Q: The target is a helix-turn-helix domain-containing protein from Aeromonas.

Target sequence: MDSKALIQAYMRAKKFTQFQEVAVELGFTQSHVSRLTKGKAQLTDETAKKIAEEIGLDVKEVLLNLAAVRETNPELKRAWYDILAKYTKASSTAVALAMAVLLTPDHGKFLPRIMYIMLNQI

Starting binder: ELPEELEELLEKAEELSKESSPESNLAIIDIILEIKIIAEENEEQYPKVKETISKLILALASN

All structures and binding outcomes here are predicted from modeled complexes, not measured.

The first mutant combines I37L and I57V. Binder Ile37 rests against target Asp45, and Ile57 against target Leu76, Ala79, Trp80 and Ile83. What consequence does this have for binding?

A: Predicted binding becomes stronger, and this mutant becomes the baseline. Leu37 additionally reaches target Lys49, while the smaller Val57 gives up Leu76. Either reshaped side chain may improve the fit.

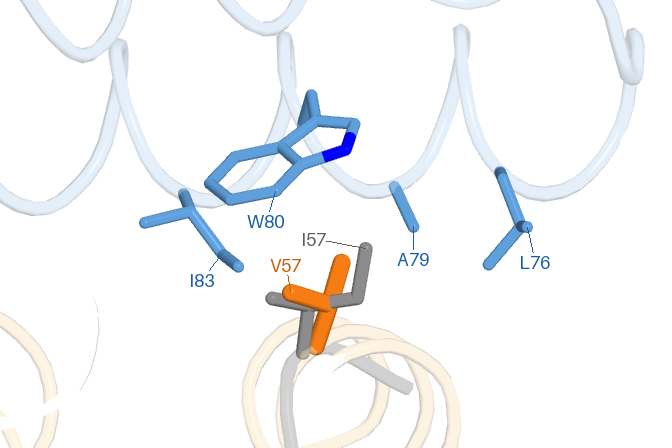
I57V beside target Leu76, Ala79, Trp80 and Ile83, with the old side chain gray, the new one orange and target residues blue. The close-ups each come from a single predicted structure, whose polar contacts are dashed; the discussion ignores those that don't recur across predictions.

Q: Binder Leu37 touches target Asp45 and Lys49; Leu60 touches target Ile83 and hydrogen-bonds through its backbone to Lys86. Do L37M and L60A give the target a stronger partner?

A: No, a weaker one is predicted. Both new residues keep those contacts, but binder Glu40 loses a hydrogen bond to the backbone of target Glu46. That loss, or alanine's smaller hydrophobic surface, may be responsible.

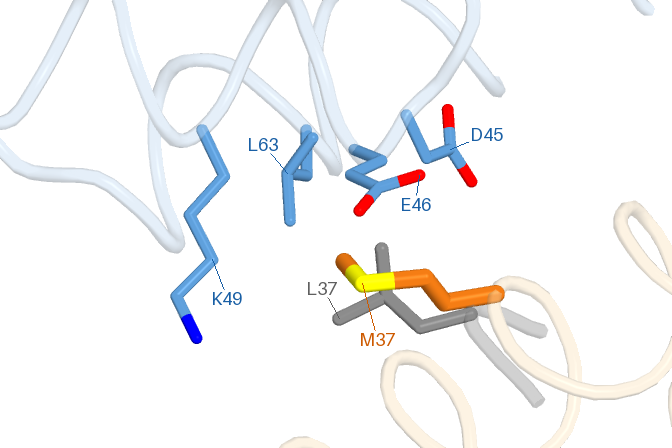
L37M with target Asp45, Glu46, Lys49 and Leu63.

Q: Next come K36R, P47R, I53H and S54H. Binder Lys36 forms a salt bridge with target Asp45, Pro47 has no lasting contact, and Ile53 and Ser54 meet target Trp80 and Leu76 respectively. Does this mutant at least match the baseline?

A: Yes, it is predicted to surpass it, and all four substitutions carry forward. Arg36 keeps the bridge and lies against target Asp45, Ala67 and Trp80, while binder Glu40 gains a salt bridge to target Arg70. Arg47 makes no stable contact, His53 only grazes Trp80, His54 retains Leu76, and binder Val57 loses target Ala79 and Ile83. Arginine's broad, flat tip plausibly helps, though its effect is not isolated.

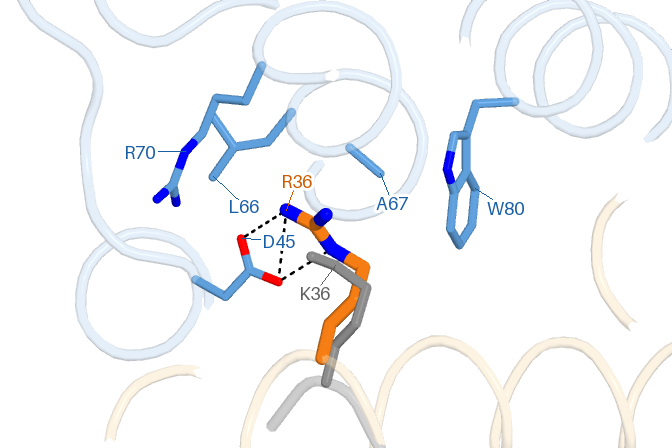
K36R with target Asp45, Leu66, Ala67, Arg70 and Trp80.

Q: Binder Leu26 touches target Tyr87 and Leu119. Glu40 touches target Thr44, hydrogen-bonds to the backbone of Asp45 and Glu46, and pairs with Arg70. What do L26F and E40D do?

A: Predicted binding becomes weaker. Phe26 trades Tyr87 for target Ile122. Asp40 loses the hydrogen bonds and salt bridge yet stays near the negative Asp45, suggesting that aspartate is too short.

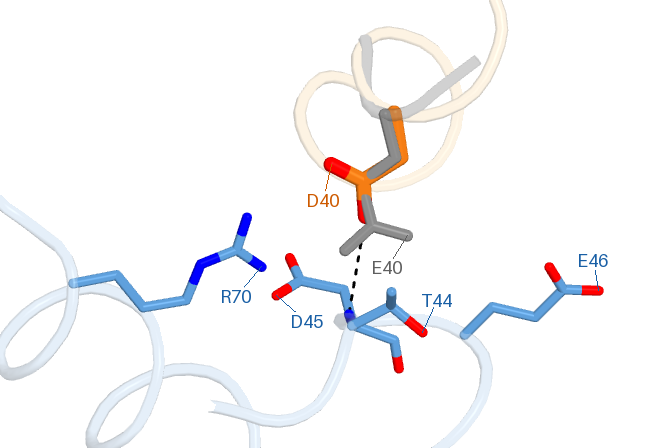
E40D with target Thr44, Asp45, Glu46 and Arg70.

Q: Do P22A, D30A, R36K and L37F make a stronger partner? Binder Pro22 touches target Tyr116, Leu119 and Asn120, and Asp30 pairs with target Lys60. Arg36 and Leu37 flank target Asp45.

A: No, a far weaker one is predicted, with no reliable placement on the target. Removing a charge pair and crowding position 37 could both contribute, but there are no trustworthy contacts to check.

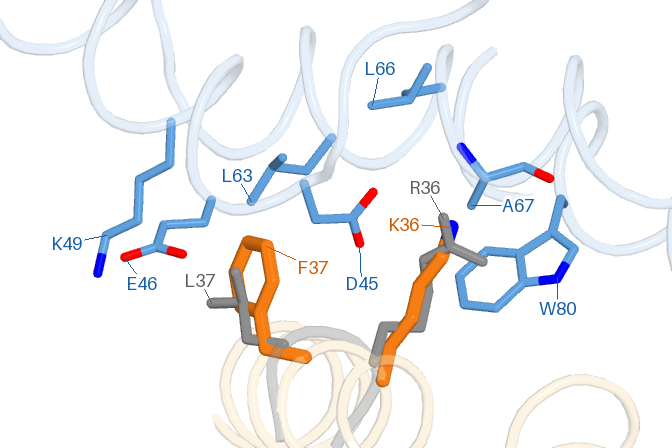
R36K and L37F, laid onto the earlier pose, with target Asp45, Glu46, Lys49, Leu63, Leu66, Ala67 and Trp80.

Q: Does a mutant with E23W, I32M, R36K and L37Y hold up against the baseline? Binder Glu23 skims target Leu119, Ile32 meets target Trp80, and Arg36 and Leu37 both contact target Asp45.

A: No, it falls far short in the prediction. Trp23 reaches target Tyr116 and Met32 keeps Trp80, but Lys36 and Tyr37 both lose Asp45. Lysine formed that salt bridge in the starting binder, so the bulky neighboring tyrosine may be disrupting it.

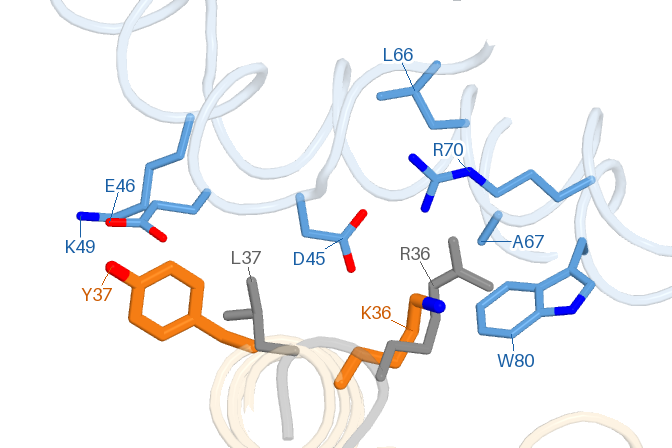
R36K and L37Y with target Asp45, Glu46, Lys49, Leu66, Ala67, Arg70 and Trp80.

Q: What follows from E23K, N25D, L26F and N63H? Binder Asn25 hydrogen-bonds to the backbone of target Ile122, and Leu26 touches target Tyr87 and Leu119. Glu23 and Asn63 make only glancing contacts.

A: Predicted binding becomes much weaker. Lys23 and Asp25 have no lasting contacts, Phe26 trades Leu119 for target Ala90, and His63 skims target Lys86. Aspartate lacks asparagine's side-chain hydrogen-bond donor, which may explain losing Ile122.

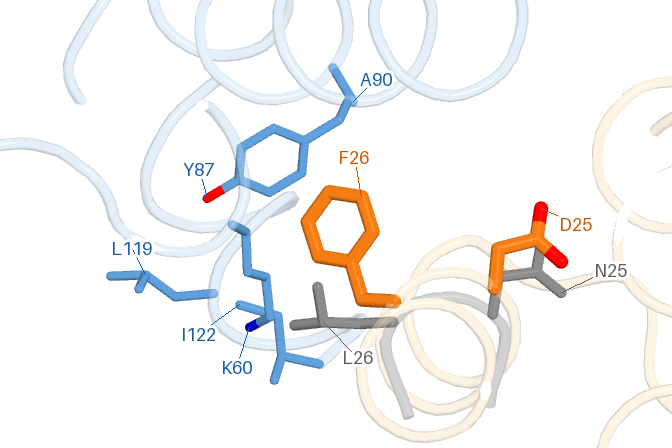
L26F and N25D with target Lys60, Tyr87, Ala90, Leu119 and Ile122.

Q: Binder Glu40 engages target Arg70 and the backbone around Asp45, while Leu58 touches target Glu75 and Leu76. Does E40D with L58F yield a stronger partner?

A: No, the prediction is for a weaker one. Phe58 adds target Ala79, but Asp40 again loses glutamate's hydrogen bonds and salt bridge. The recurrence points to side-chain length at position 40.

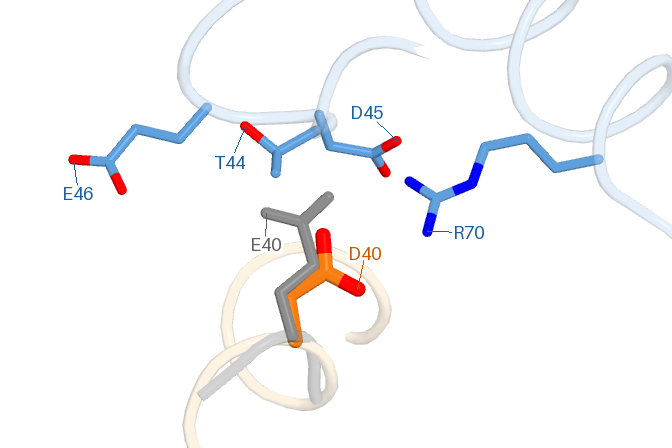
E40D with target Thr44, Asp45, Glu46 and Arg70.

Q: Is a mutant with P22Q, L26T, L58F and S62R at least as good as the baseline? Binder Pro22 and Leu26 share target Leu119, Leu58 touches target Glu75 and Leu76, and Ser62 grazes target Lys86.

A: Yes, it roughly matches it in the prediction, and the baseline stays. Gln22 and Thr26 leave Leu119, the former skimming target Ala90 and the latter meeting target Lys60. Phe58 adds target Ala79, and Arg62 still grazes Lys86. The Leu119 contacts may be dispensable, or their loss offset.

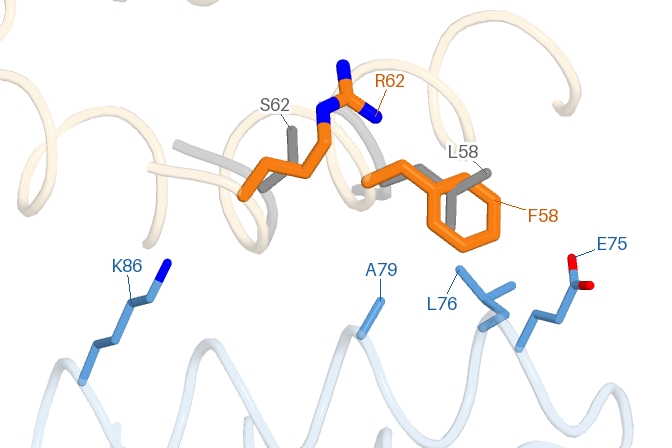
L58F and S62R with target Glu75, Leu76, Ala79 and Lys86.

Q: Binder Leu37 lies against target Asp45 and Glu46, and Val57 against target Trp80. How do L37I and V57F affect binding?

A: Predicted binding becomes much weaker, and the complex has no dependable arrangement. The starting binder accommodated Ile37, so the likelier cause is a phenylalanine too large for the space beside Trp80.

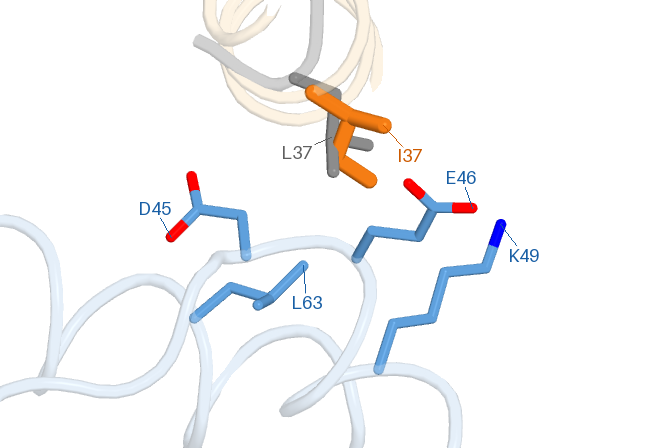
L37I with target Asp45, Glu46, Lys49 and Leu63.

Q: Do P22N, D30N, R36L and N63T make a stronger partner? Binder Pro22 sits by target Tyr116, Asp30 and Arg36 pair with target Lys60 and Asp45 respectively, and Asn63 brushes target Lys86 and Ile122.

A: No, a weaker one is expected. Asn22 loses contact, Asn30 hydrogen-bonds to Lys60, Leu36 keeps only target Trp80, and Thr63 brushes Lys86. Both salt bridges disappear, as does binder Glu40's bridge to target Arg70, so lost charge pairing is a plausible cause.

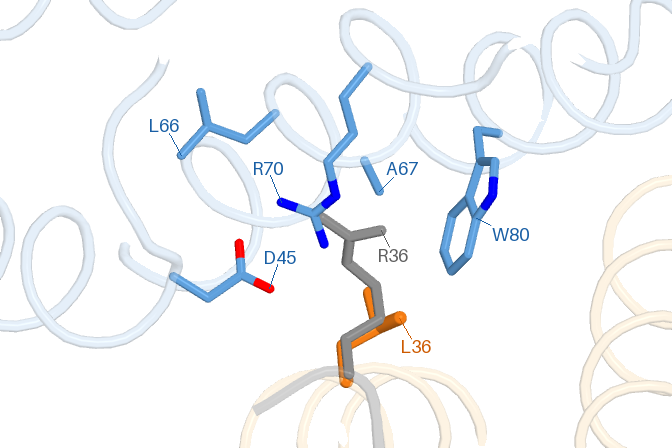
R36L with target Asp45, Leu66, Ala67, Arg70 and Trp80.

Q: Binder Leu26 touches target Tyr87 and Leu119, and Leu58 touches target Glu75 and Leu76. Does L26M with L58I reach the baseline's level?

A: Yes, predicted binding is about equal, and neither substitution is kept. Met26 trades Leu119 for target Ile122, and Ile58 keeps both neighbors. These sites seem to accept similarly sized hydrophobic residues.

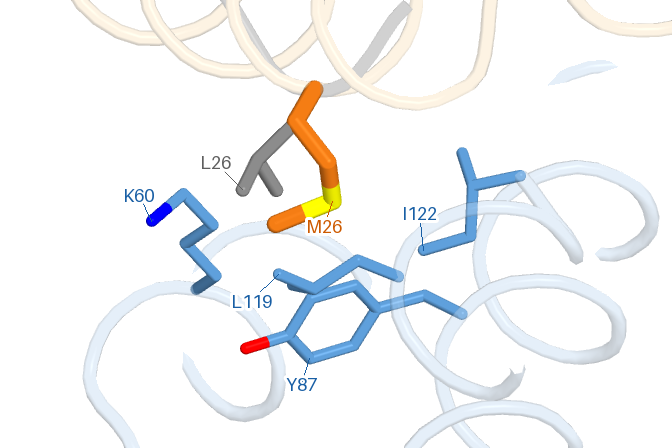
L26M with target Lys60, Tyr87, Leu119 and Ile122.

Q: What consequence do L2T and E41K have? Binder Leu2 makes no lasting target contact, and Glu41 sits near the like-charged target Glu46.

A: Essentially none is predicted, so the baseline stands. Thr2 stays out of contact, while Lys41 forms a salt bridge with Glu46. Competition from water may make that pair worth little.

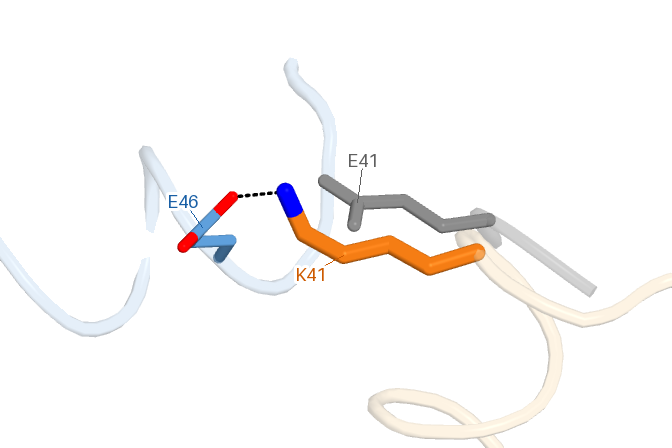
E41K with target Glu46.

Q: Do E23S, N25E, L33N and E40Q offer a stronger partner? Binder Leu33 nestles among target Lys60, Leu63, Leu64 and Trp80. Glu23 skims target Leu119, Asn25 bonds to target Ile122, and Glu40 pairs with target Arg70.

A: No, a far weaker one is predicted, without a credible bound position. A polar asparagine in Leu33's hydrophobic site is probably costly, though the substitutions at 25 and 40 may also matter.

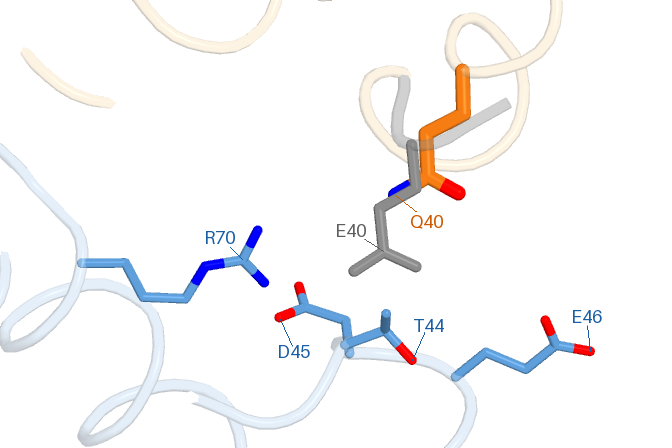
E40Q, laid onto the earlier pose, with target Thr44, Asp45, Glu46 and Arg70.

Q: Can D30S, L33P, A61I and S62G together match the baseline? Binder Asp30 and Leu33 both contact target Lys60, Ala61 touches target Ala79 and Ile83, and Ser62 grazes target Lys86.

A: No, the mutant falls far short in the prediction, and its placement is uncertain. Proline probably distorts the binder's second helix while removing leucine's hydrophobic contacts, but the other substitutions could contribute.

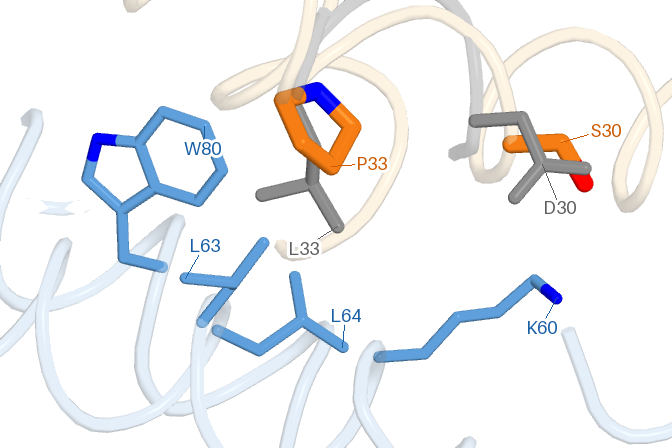
L33P and D30S, laid onto the earlier pose, with target Lys60, Leu63, Leu64 and Trp80.

Q: Binder Ile29 contacts target Lys60, Leu64, Ile83 and Ile122, and Val57 meets target Trp80. What do I29A and V57T do?

A: Predicted binding becomes much weaker, with no convincing bound arrangement. Alanine likely leaves a cavity, and threonine brings a hydroxyl into a hydrophobic patch; either could be responsible.

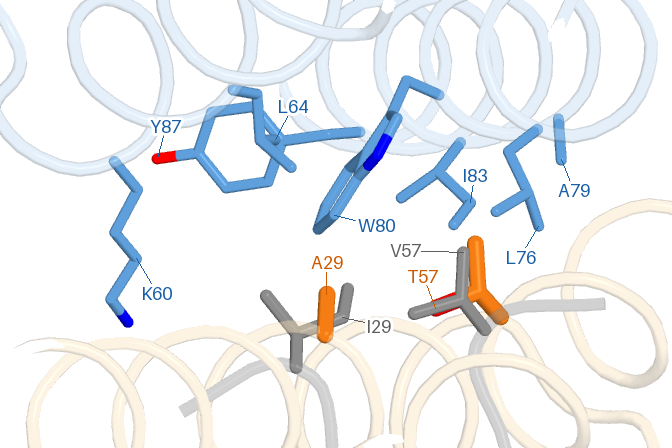
V57T and I29A with target Lys60, Leu64, Leu76, Ala79, Trp80, Ile83 and Tyr87.

Q: Which design comes out best overall?

A: The one carrying K36R, I37L, P47R, I53H, S54H and I57V, predicted to bind far better than the starting binder.

Final binder: ELPEELEELLEKAEELSKESSPESNLAIIDIILEIRLIAEENEEQYRKVKETHHKLVLALASN

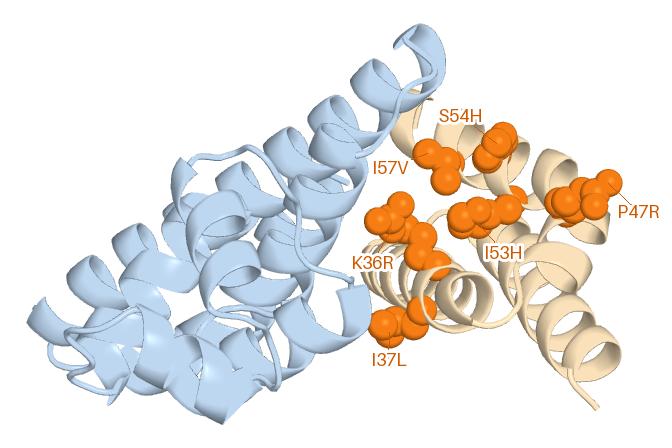
The final complex, with the target pale blue, the binder pale orange and side chains that differ from the start as orange spheres.

Q: What does this target want from a binder?

A: The predictions favor aliphatic side chains against target Leu63, Leu64, Trp80 and Ile83, supplied by Ile29, Ile32 and Leu33 on the binder's second helix and Val57 on its third. Around these they favor polar partners: Arg36 for target Asp45, Glu40 for target Arg70 and the Asp45–Glu46 backbone, Asp30 for target Lys60, and Asn25 for the backbone of target Ile122. Leucine suits binder position 37, while 22, 26, 41 and 58 show some latitude.

They disfavor shortening binder Glu40, removing the salt bridges, aromatic residues at 37 or 57 and phenylalanine at 26, and small, polar or helix-breaking residues at 29 and 33. Every mutant combines substitutions, so these individual preferences remain inferences.